Target, a DUF3489 domain-containing protein from Pseudomonadota: MTKLGQIHALLASPSGASLATLCDATGWQSHSVRAALTGLRKGGKVIEKSKGEDGTTLYRLVAKTEAGQ

Starting nanobody, numbered sequentially along the chain: QVQLVESGGGVVQTGDSLMLSCTVSGHITSNSLEGWFRQTPRKQREFVAAITVSTGTTIYGNSVKGRFTVSRDNAKNMVYLRMNSLKPEDTAVYFCAVIQVFKVSPLGYEVPFYWGQGTQVTVSS

Predicted complex (target, then binder):
């Protein structure tokens, strides 16, 4: 499984993933993970931000059918 | 097609440990993660932990890192979640999951999720 594949898997999860979780999964620094998120957006993916229970920012890929919710 | 069956849930007290088990059957590709999510009644399923099929790399959600351990037994097609130092906040339905990752174009991925039926974990104060 590639690092970008791991990012996709975690972002596609129902509540998404924090930047810290994405960094831990990939072994990348935050700027590299942020660059990957930018690349997904440029490729046409919709990435939504939300807040977790503890105020942590979560990133989630939004499926086309749920983008208007 | 993937079938997932969880077991090991129950009622425990704060500070206890518990181990969940999941039998994974069907077609599992090397580009998969096997792992665990949890859900409370008014929220989306929260990522808990996963392990990559190909390399055995473990990934943890922030709220459980250091307390929970995910592992696989390839010979038995089993995925485990060892939960230590349990808190009331860990109370949830825990779902075993398989996440498959398919690259379908230079910029595109499909990421189907497969879910078990869930097992209840309740942590009393």

All structures and effects on binding here are computed predictions, not measurements.

Problem: What do N31P and L33F, both in the binder's CDR1, do to predicted binding?

Solution: They weaken it, so the starting sequence remains the working design. Binder Leu33 rests against target Met1, and the larger Phe33 also reaches target Gln6 and Ala9. However, Pro31 loses Asn31's faint touch on Met1. Elsewhere, binder Gln44, Asn62 and Ile99 let go of target Pro14, Ser18 and Ala9, respectively. The pair may shift the binder enough to cost more than the ring gains.

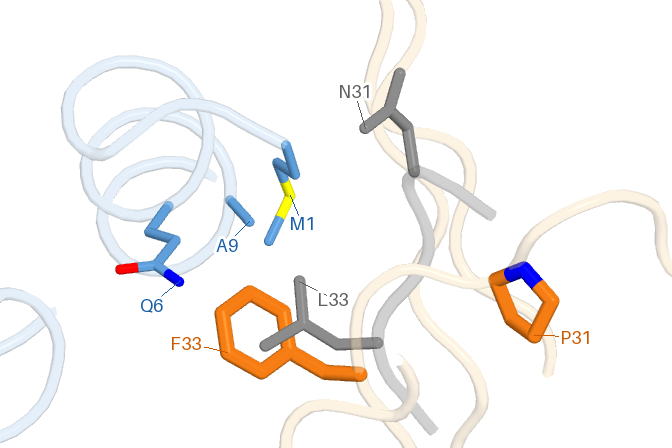
L33F and N31P beside target Met1, Gln6 and Ala9, with old side chains gray, new ones orange and target residues blue. The close-ups each come from a single predicted structure, whose polar contacts are dashed; the discussion ignores those that don't recur across predictions.

Problem: The L33M, T55S, F102Y variant and the working design are predicted to bind about equally. True or false?

Solution: True, and the working design stays as it is. Binder Met33 lies against target Met1 as leucine does, one medium-sized hydrophobic side chain standing in for another. Binder positions 55 in CDR2 and 102 in CDR3 make no lasting contact before or after, which may explain why conservative substitutions pass unnoticed there.

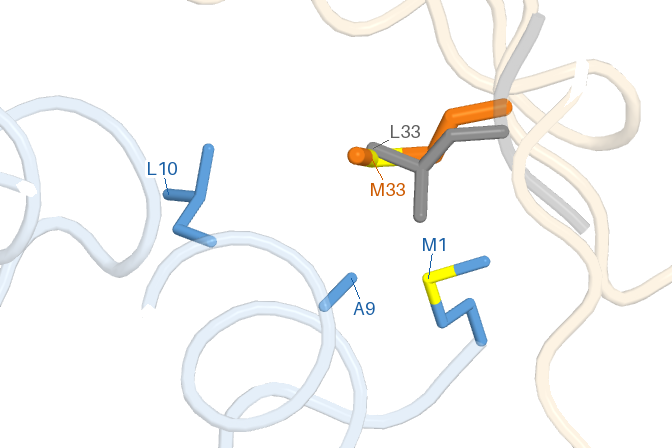
L33M with target Met1, Ala9 and Leu10.

Problem: True or false: with S32D, L33E and V101N, the binder is no longer expected to bind as well as the working design.

Solution: True; predicted binding is far weaker. In the working design, CDR1 Ser32 grazes target Met1, Leu33 packs against it, and CDR3 Val101 covers target Met1 and Gly5. The variant cannot be placed reliably on the target. Charged and polar groups probably suit this nonpolar contact poorly, since burying them strips away their water.

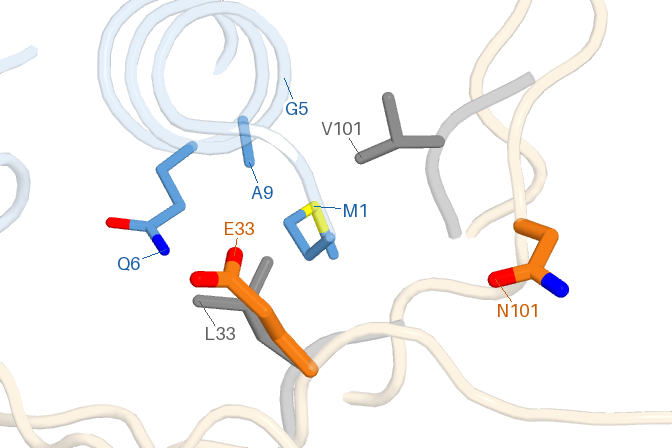
L33E and V101N, superimposed on the working design's pose, with target Met1, Gly5, Gln6 and Ala9.

Problem: Does the N31W, F113W variant represent an improvement in predicted binding?

Solution: No, a large regression. Binder Phe113, in CDR3, sits against target Ala12 and Ser13, where a helix gives way to a loop, while binder Asn31 only brushes target Met1. With both tryptophans, no dependable binding arrangement emerges. Their bulk may be hard to accommodate, though either could be responsible.

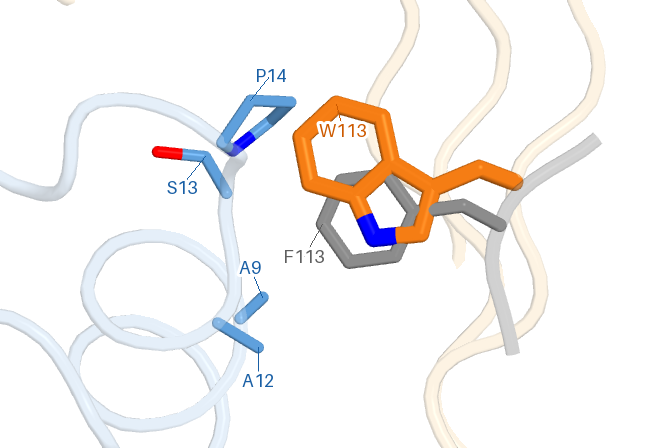
F113W with target Ala9, Ala12, Ser13 and Pro14.

Problem: What do I59V and Y109A do to the modelled strength of the complex?

Solution: They weaken it greatly. The binder's CDR2 Ile59 packs against target Leu10 and Ala25, and its CDR3 Tyr109 lies along a target helix at Leu4, Gly5 and His8. Glycine leaves an open patch on a helix that a flat ring can cover. Both substitutions shrink the side chain and probably remove useful packing, but the variant's placement is too uncertain to confirm this.

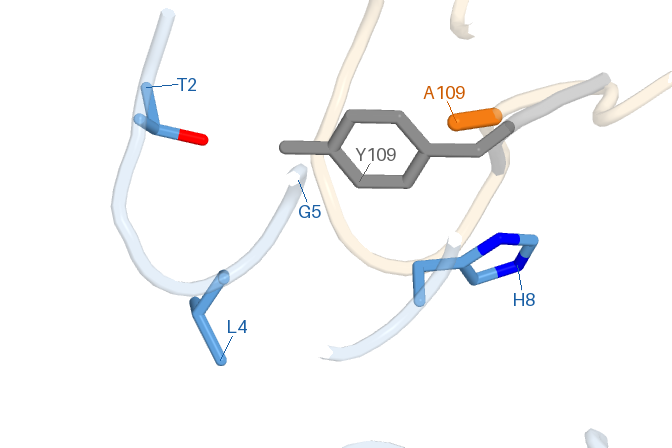
Y109A with target Thr2, Leu4, Gly5 and His8.

Problem: What do N31Y, S32P and L107H do to computed binding?

Solution: They weaken it sharply, leaving no trustworthy pose. The original contacts are marginal: binder Asn31 and Ser32 skim target Met1, and CDR3 Leu107 skims target Lys45. These contacts do not explain so large a loss. One possibility is that proline, which restricts the backbone, reshapes CDR1.

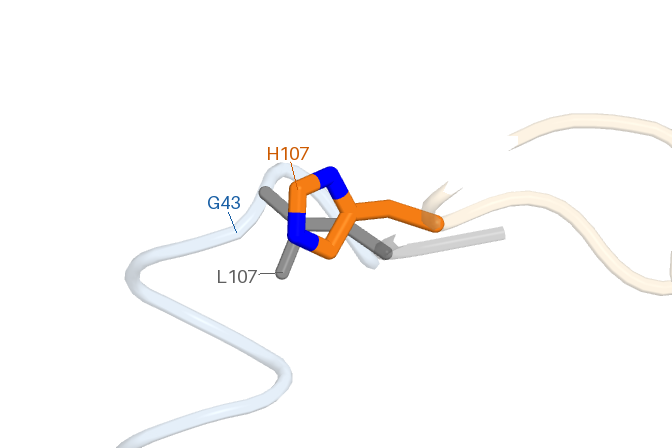
L107H with target Gly43.

Problem: The V101A, Y109P variant is predicted to bind about as well as the working design. True or false?

Solution: False; it is predicted to bind far worse, and its position on the target is unresolved. Binder Val101 and Tyr109 both meet target Gly5, with the valine also reaching Met1 and the tyrosine Leu4 and His8. Alanine and proline offer less surface to this stretch of the target, and proline may also distort CDR3.

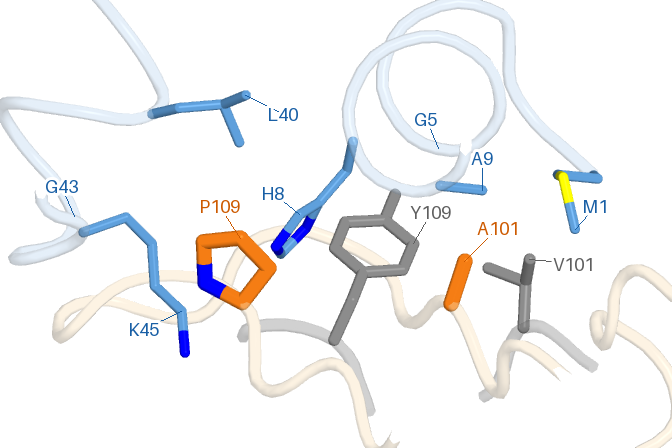
Y109P and V101A with target Met1, Gly5, His8, Ala9, Leu40, Gly43 and Lys45.

Problem: True or false: with N31H, S32R and L33Y, predicted binding falls below that of the working design.

Solution: True, by a wide margin. These CDR1 positions face target Met1, with Leu33 supplying the close contact. Enlarging all three, and adding a positive charge, may crowd the start of the target chain. No reliable pose is available to check that idea.

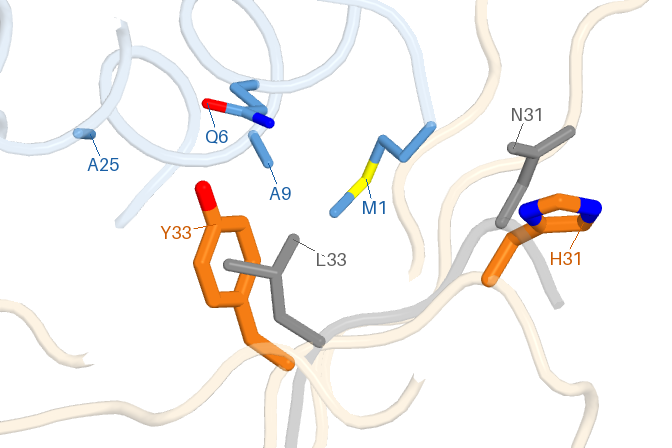
L33Y and N31H with target Met1, Gln6, Ala9 and Ala25.

Problem: Does the N31S, S32E variant improve modelled binding?

Solution: No, it is a large regression. Binder Ser31 loses Asn31's slight contact with target Met1, while Glu32 grazes Met1 much as Ser32 does. Farther away, binder Gln44 leaves target Pro14, and binder Asn62 loses its hydrogen bond to target Ser18. The local changes seem too small to explain the result, which suggests that CDR1 influences how the whole binder sits.

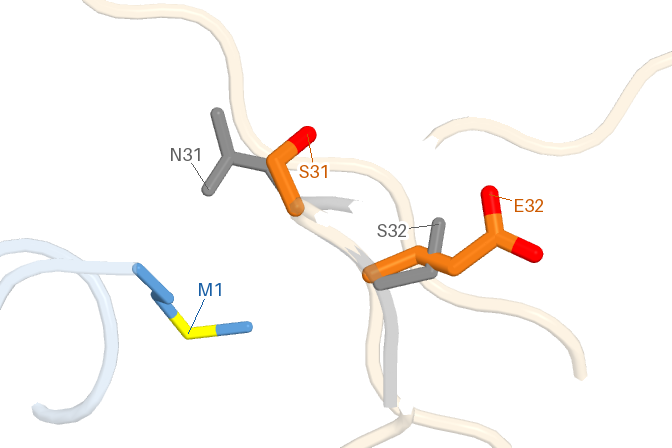
S32E and N31S with target Met1.

Problem: What do V101W and F113Q do to the predicted strength of the complex?

Solution: They weaken it severely, and no convincing pose remains. Binder Val101 fits against target Met1 and Gly5, where tryptophan may be too large. Binder Phe113 covers target Ala12 and Ser13 with a flat nonpolar face that glutamine lacks. Crowding, lost packing or both could be at work.

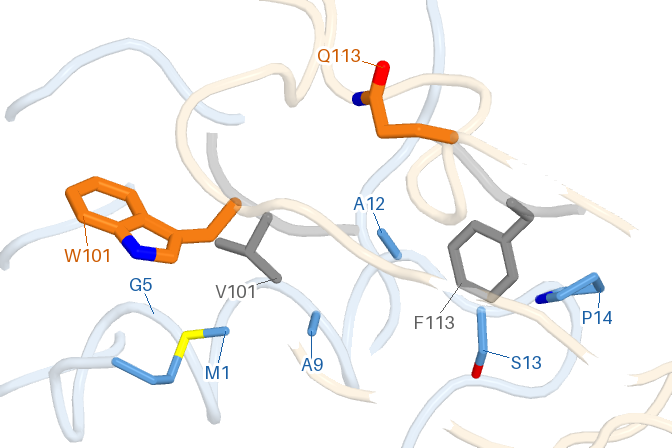
V101W and F113Q with target Met1, Gly5, Ala9, Ala12, Ser13 and Pro14.

Problem: What do T52V and T57K, both in CDR2, do to predicted binding?

Solution: They strengthen it, and both enter the working design. Binder Thr52 hardly reaches target Gln6, whereas the similarly shaped but nonpolar Val52 packs against it. Binder Thr57 has no stable contact, but Lys57 hydrogen-bonds to the backbone of target Asp24 and rests on Ala25. Lysine seems suited to this spot because its long hydrocarbon stem can pack while its amino group reaches a carbonyl oxygen. This step does not separate the two contributions.

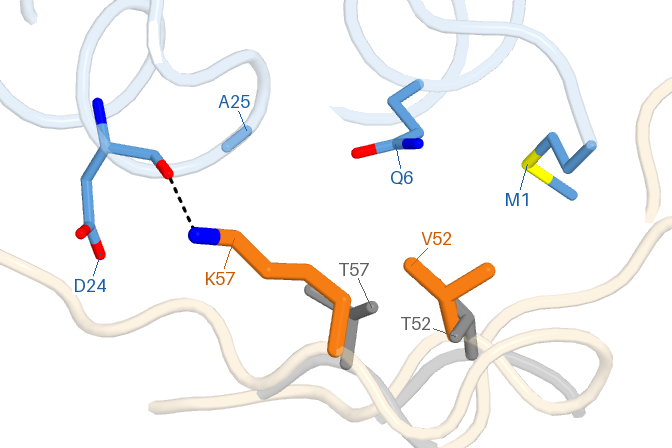
T57K and T52V with target Met1, Gln6, Asp24 and Ala25.

Problem: Adding N31V and S32L to the new working design leaves computed binding about the same. True or false?

Solution: False; computed binding is far worse, and the pair is dropped. In the working design, binder Asn31 now packs against target Met1, while Ser32 still only brushes it. The variant has no well-defined placement. Although methionine is hydrophobic, making these neighbours hydrophobic does not help, perhaps because the original residues support the loop's shape.

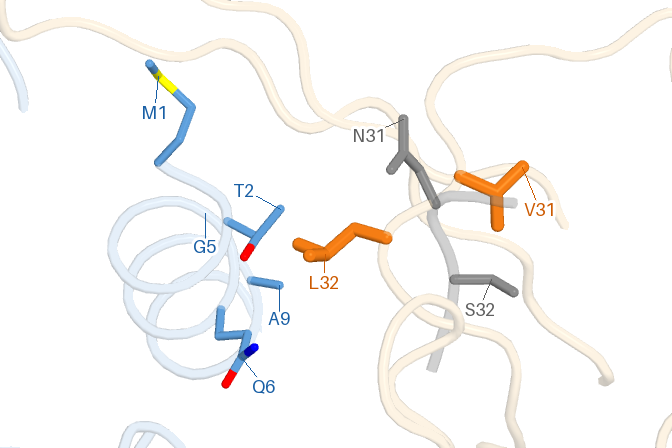
S32L and N31V with target Met1, Thr2, Gly5, Gln6 and Ala9.

Problem: True or false: with T29S, V52D and L107T, the binder is no longer expected to bind as well as the working design.

Solution: False; it is expected to bind better, and all three substitutions are carried forward. Where binder Val52 simply leans on target Gln6, Asp52 hydrogen-bonds to Gln6 and to the backbone of target Met1. A carboxylate is a good acceptor for such donors. Binder Val101 also gains contact with target Ala9. Binder position 29 stays clear of the target, and 107 still just grazes target Lys45, so Asp52 is the likeliest contributor, although it is not tested alone.

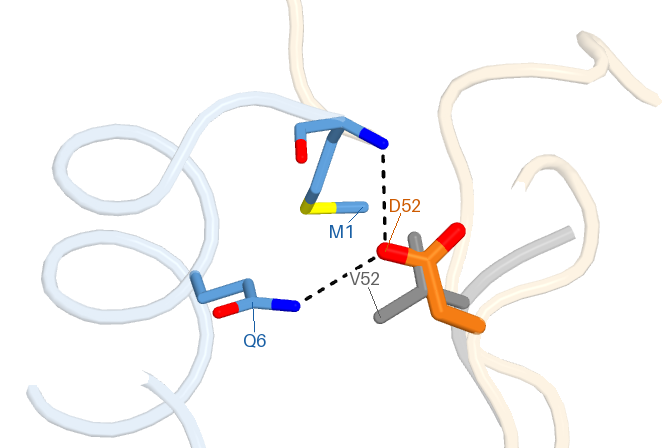
V52D with target Met1 and Gln6.

Problem: Does the T55R, I59N, T107Q variant represent an improvement in predicted binding?

Solution: No, a large regression, with no reliable fit to the target. Binder Ile59 packs against target Ala25, whose methyl group offers a polar asparagine little. Binder Thr55 and Thr107 only skim target Met1 and Lys45, respectively. Losing the isoleucine is a plausible cause, but the other substitutions may contribute.

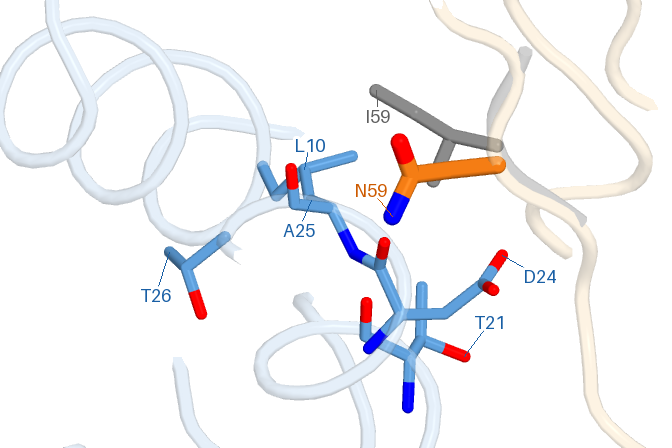
I59N, superimposed on the working design's pose, with target Leu10, Thr21, Asp24, Ala25 and Thr26.

Problem: What do S32Y, G108S and Y109F do to the modelled strength of the complex?

Solution: They weaken it and are not kept. Binder Phe109 retains the tyrosine's packing against target Leu4 and His8 and adds Gly5. Binder positions 32 and 108 remain in glancing contact with target Met1 and Lys45, respectively. The contacts therefore do not explain the decline; extra bulk at 32, lost glycine flexibility or the missing hydroxyl at 109 could each matter.

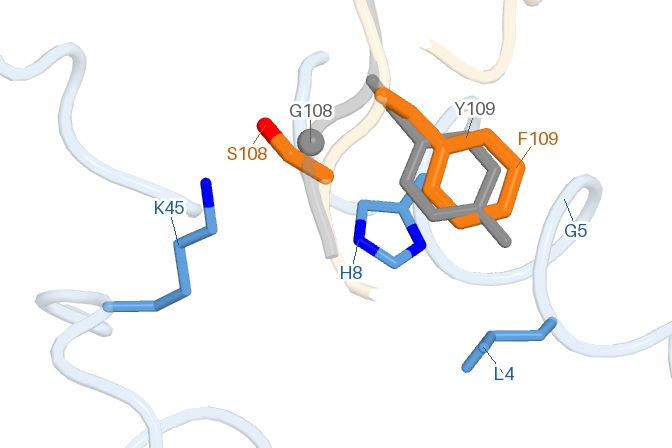
Y109F and G108S with target Leu4, Gly5, His8 and Lys45.

Problem: What do N31Y and L33W do to predicted binding?

Solution: They weaken it greatly, and the working design stands. Binder Asn31 and Leu33 both rest on target Met1. In the variant the binder sits differently: Tyr31 meets target Met1 and Ala9, while Trp33 hydrogen-bonds to the Ala9 backbone and covers target Ala12, Ser13 and Pro14. Binder Phe113 and Trp115 occupy that surface in the working design, so the new contacts probably come at the expense of a better arrangement.

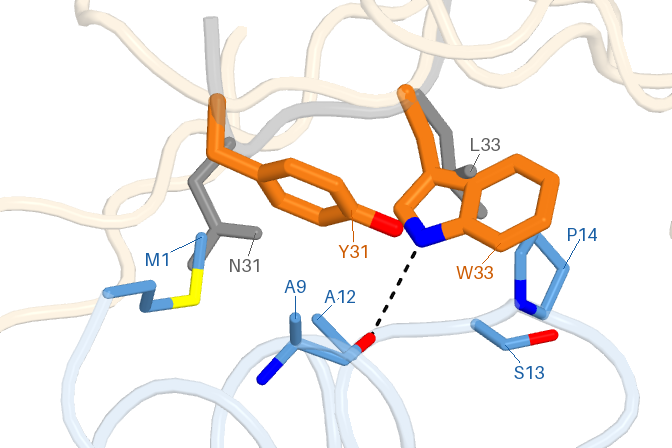
L33W and N31Y, with the working design superimposed on the variant's pose, beside target Met1, Ala9, Ala12, Ser13 and Pro14.

The best design overall carries T29S, T52D, T57K and L107T. It is predicted to bind far better than the starting nanobody, through a confidently modelled interface.

Final sequence: QVQLVESGGGVVQTGDSLMLSCTVSGHISSNSLEGWFRQTPRKQREFVAAIDVSTGKTIYGNSVKGRFTVSRDNAKNMVYLRMNSLKPEDTAVYFCAVIQVFKVSPTGYEVPFYWGQGTQVTVSS

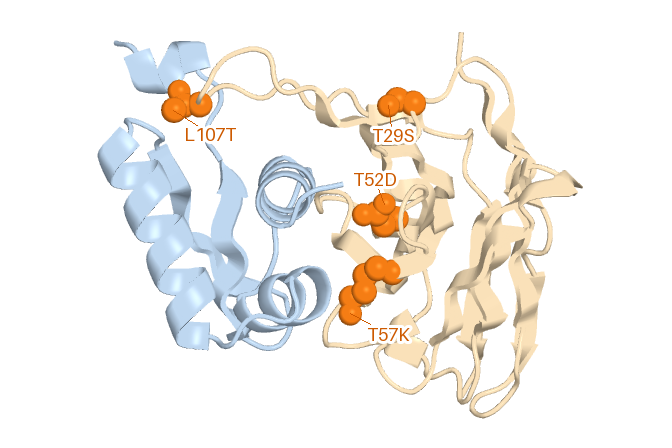
The whole final complex, with the target pale blue, the binder pale orange and side chains that differ from the start as orange spheres.

Against this target, the predictions favor a hydrophobic CDR3 laid along the helix from target Leu4 to Ala12. On the binder, that means aliphatic Ile99, Val101 and Val111, with aromatic Tyr109 and Phe113. The framework extends the interface: Phe37, Gln44, Arg45 and Trp115 meet the target's Ser13 to Ser15 loop, Phe47 covers target Leu10 and Thr21, and Lys65 forms a salt bridge with target Asp24. The case for these framework residues, and for Ile99 and Val111, rests on contacts alone, since no step varies them.

Both predicted gains include substitutions in CDR2. The favored combination is a short hydrogen-bond acceptor, Asp52, facing target Met1 and Gln6, a long donor, Lys57, reaching the target's Asp24 backbone, and nonpolar Ile59 retained against target Ala25. In CDR1, the predictions favor leucine or methionine at 33 and leaving Asn31 and Ser32 alone, as every variant that alters either fares worse. They also argue against aromatic or charged residues at binder position 33 and against replacing Ile59, Val101, Tyr109 or Phe113, with the caution that each of these lessons comes from substitutions made in combination.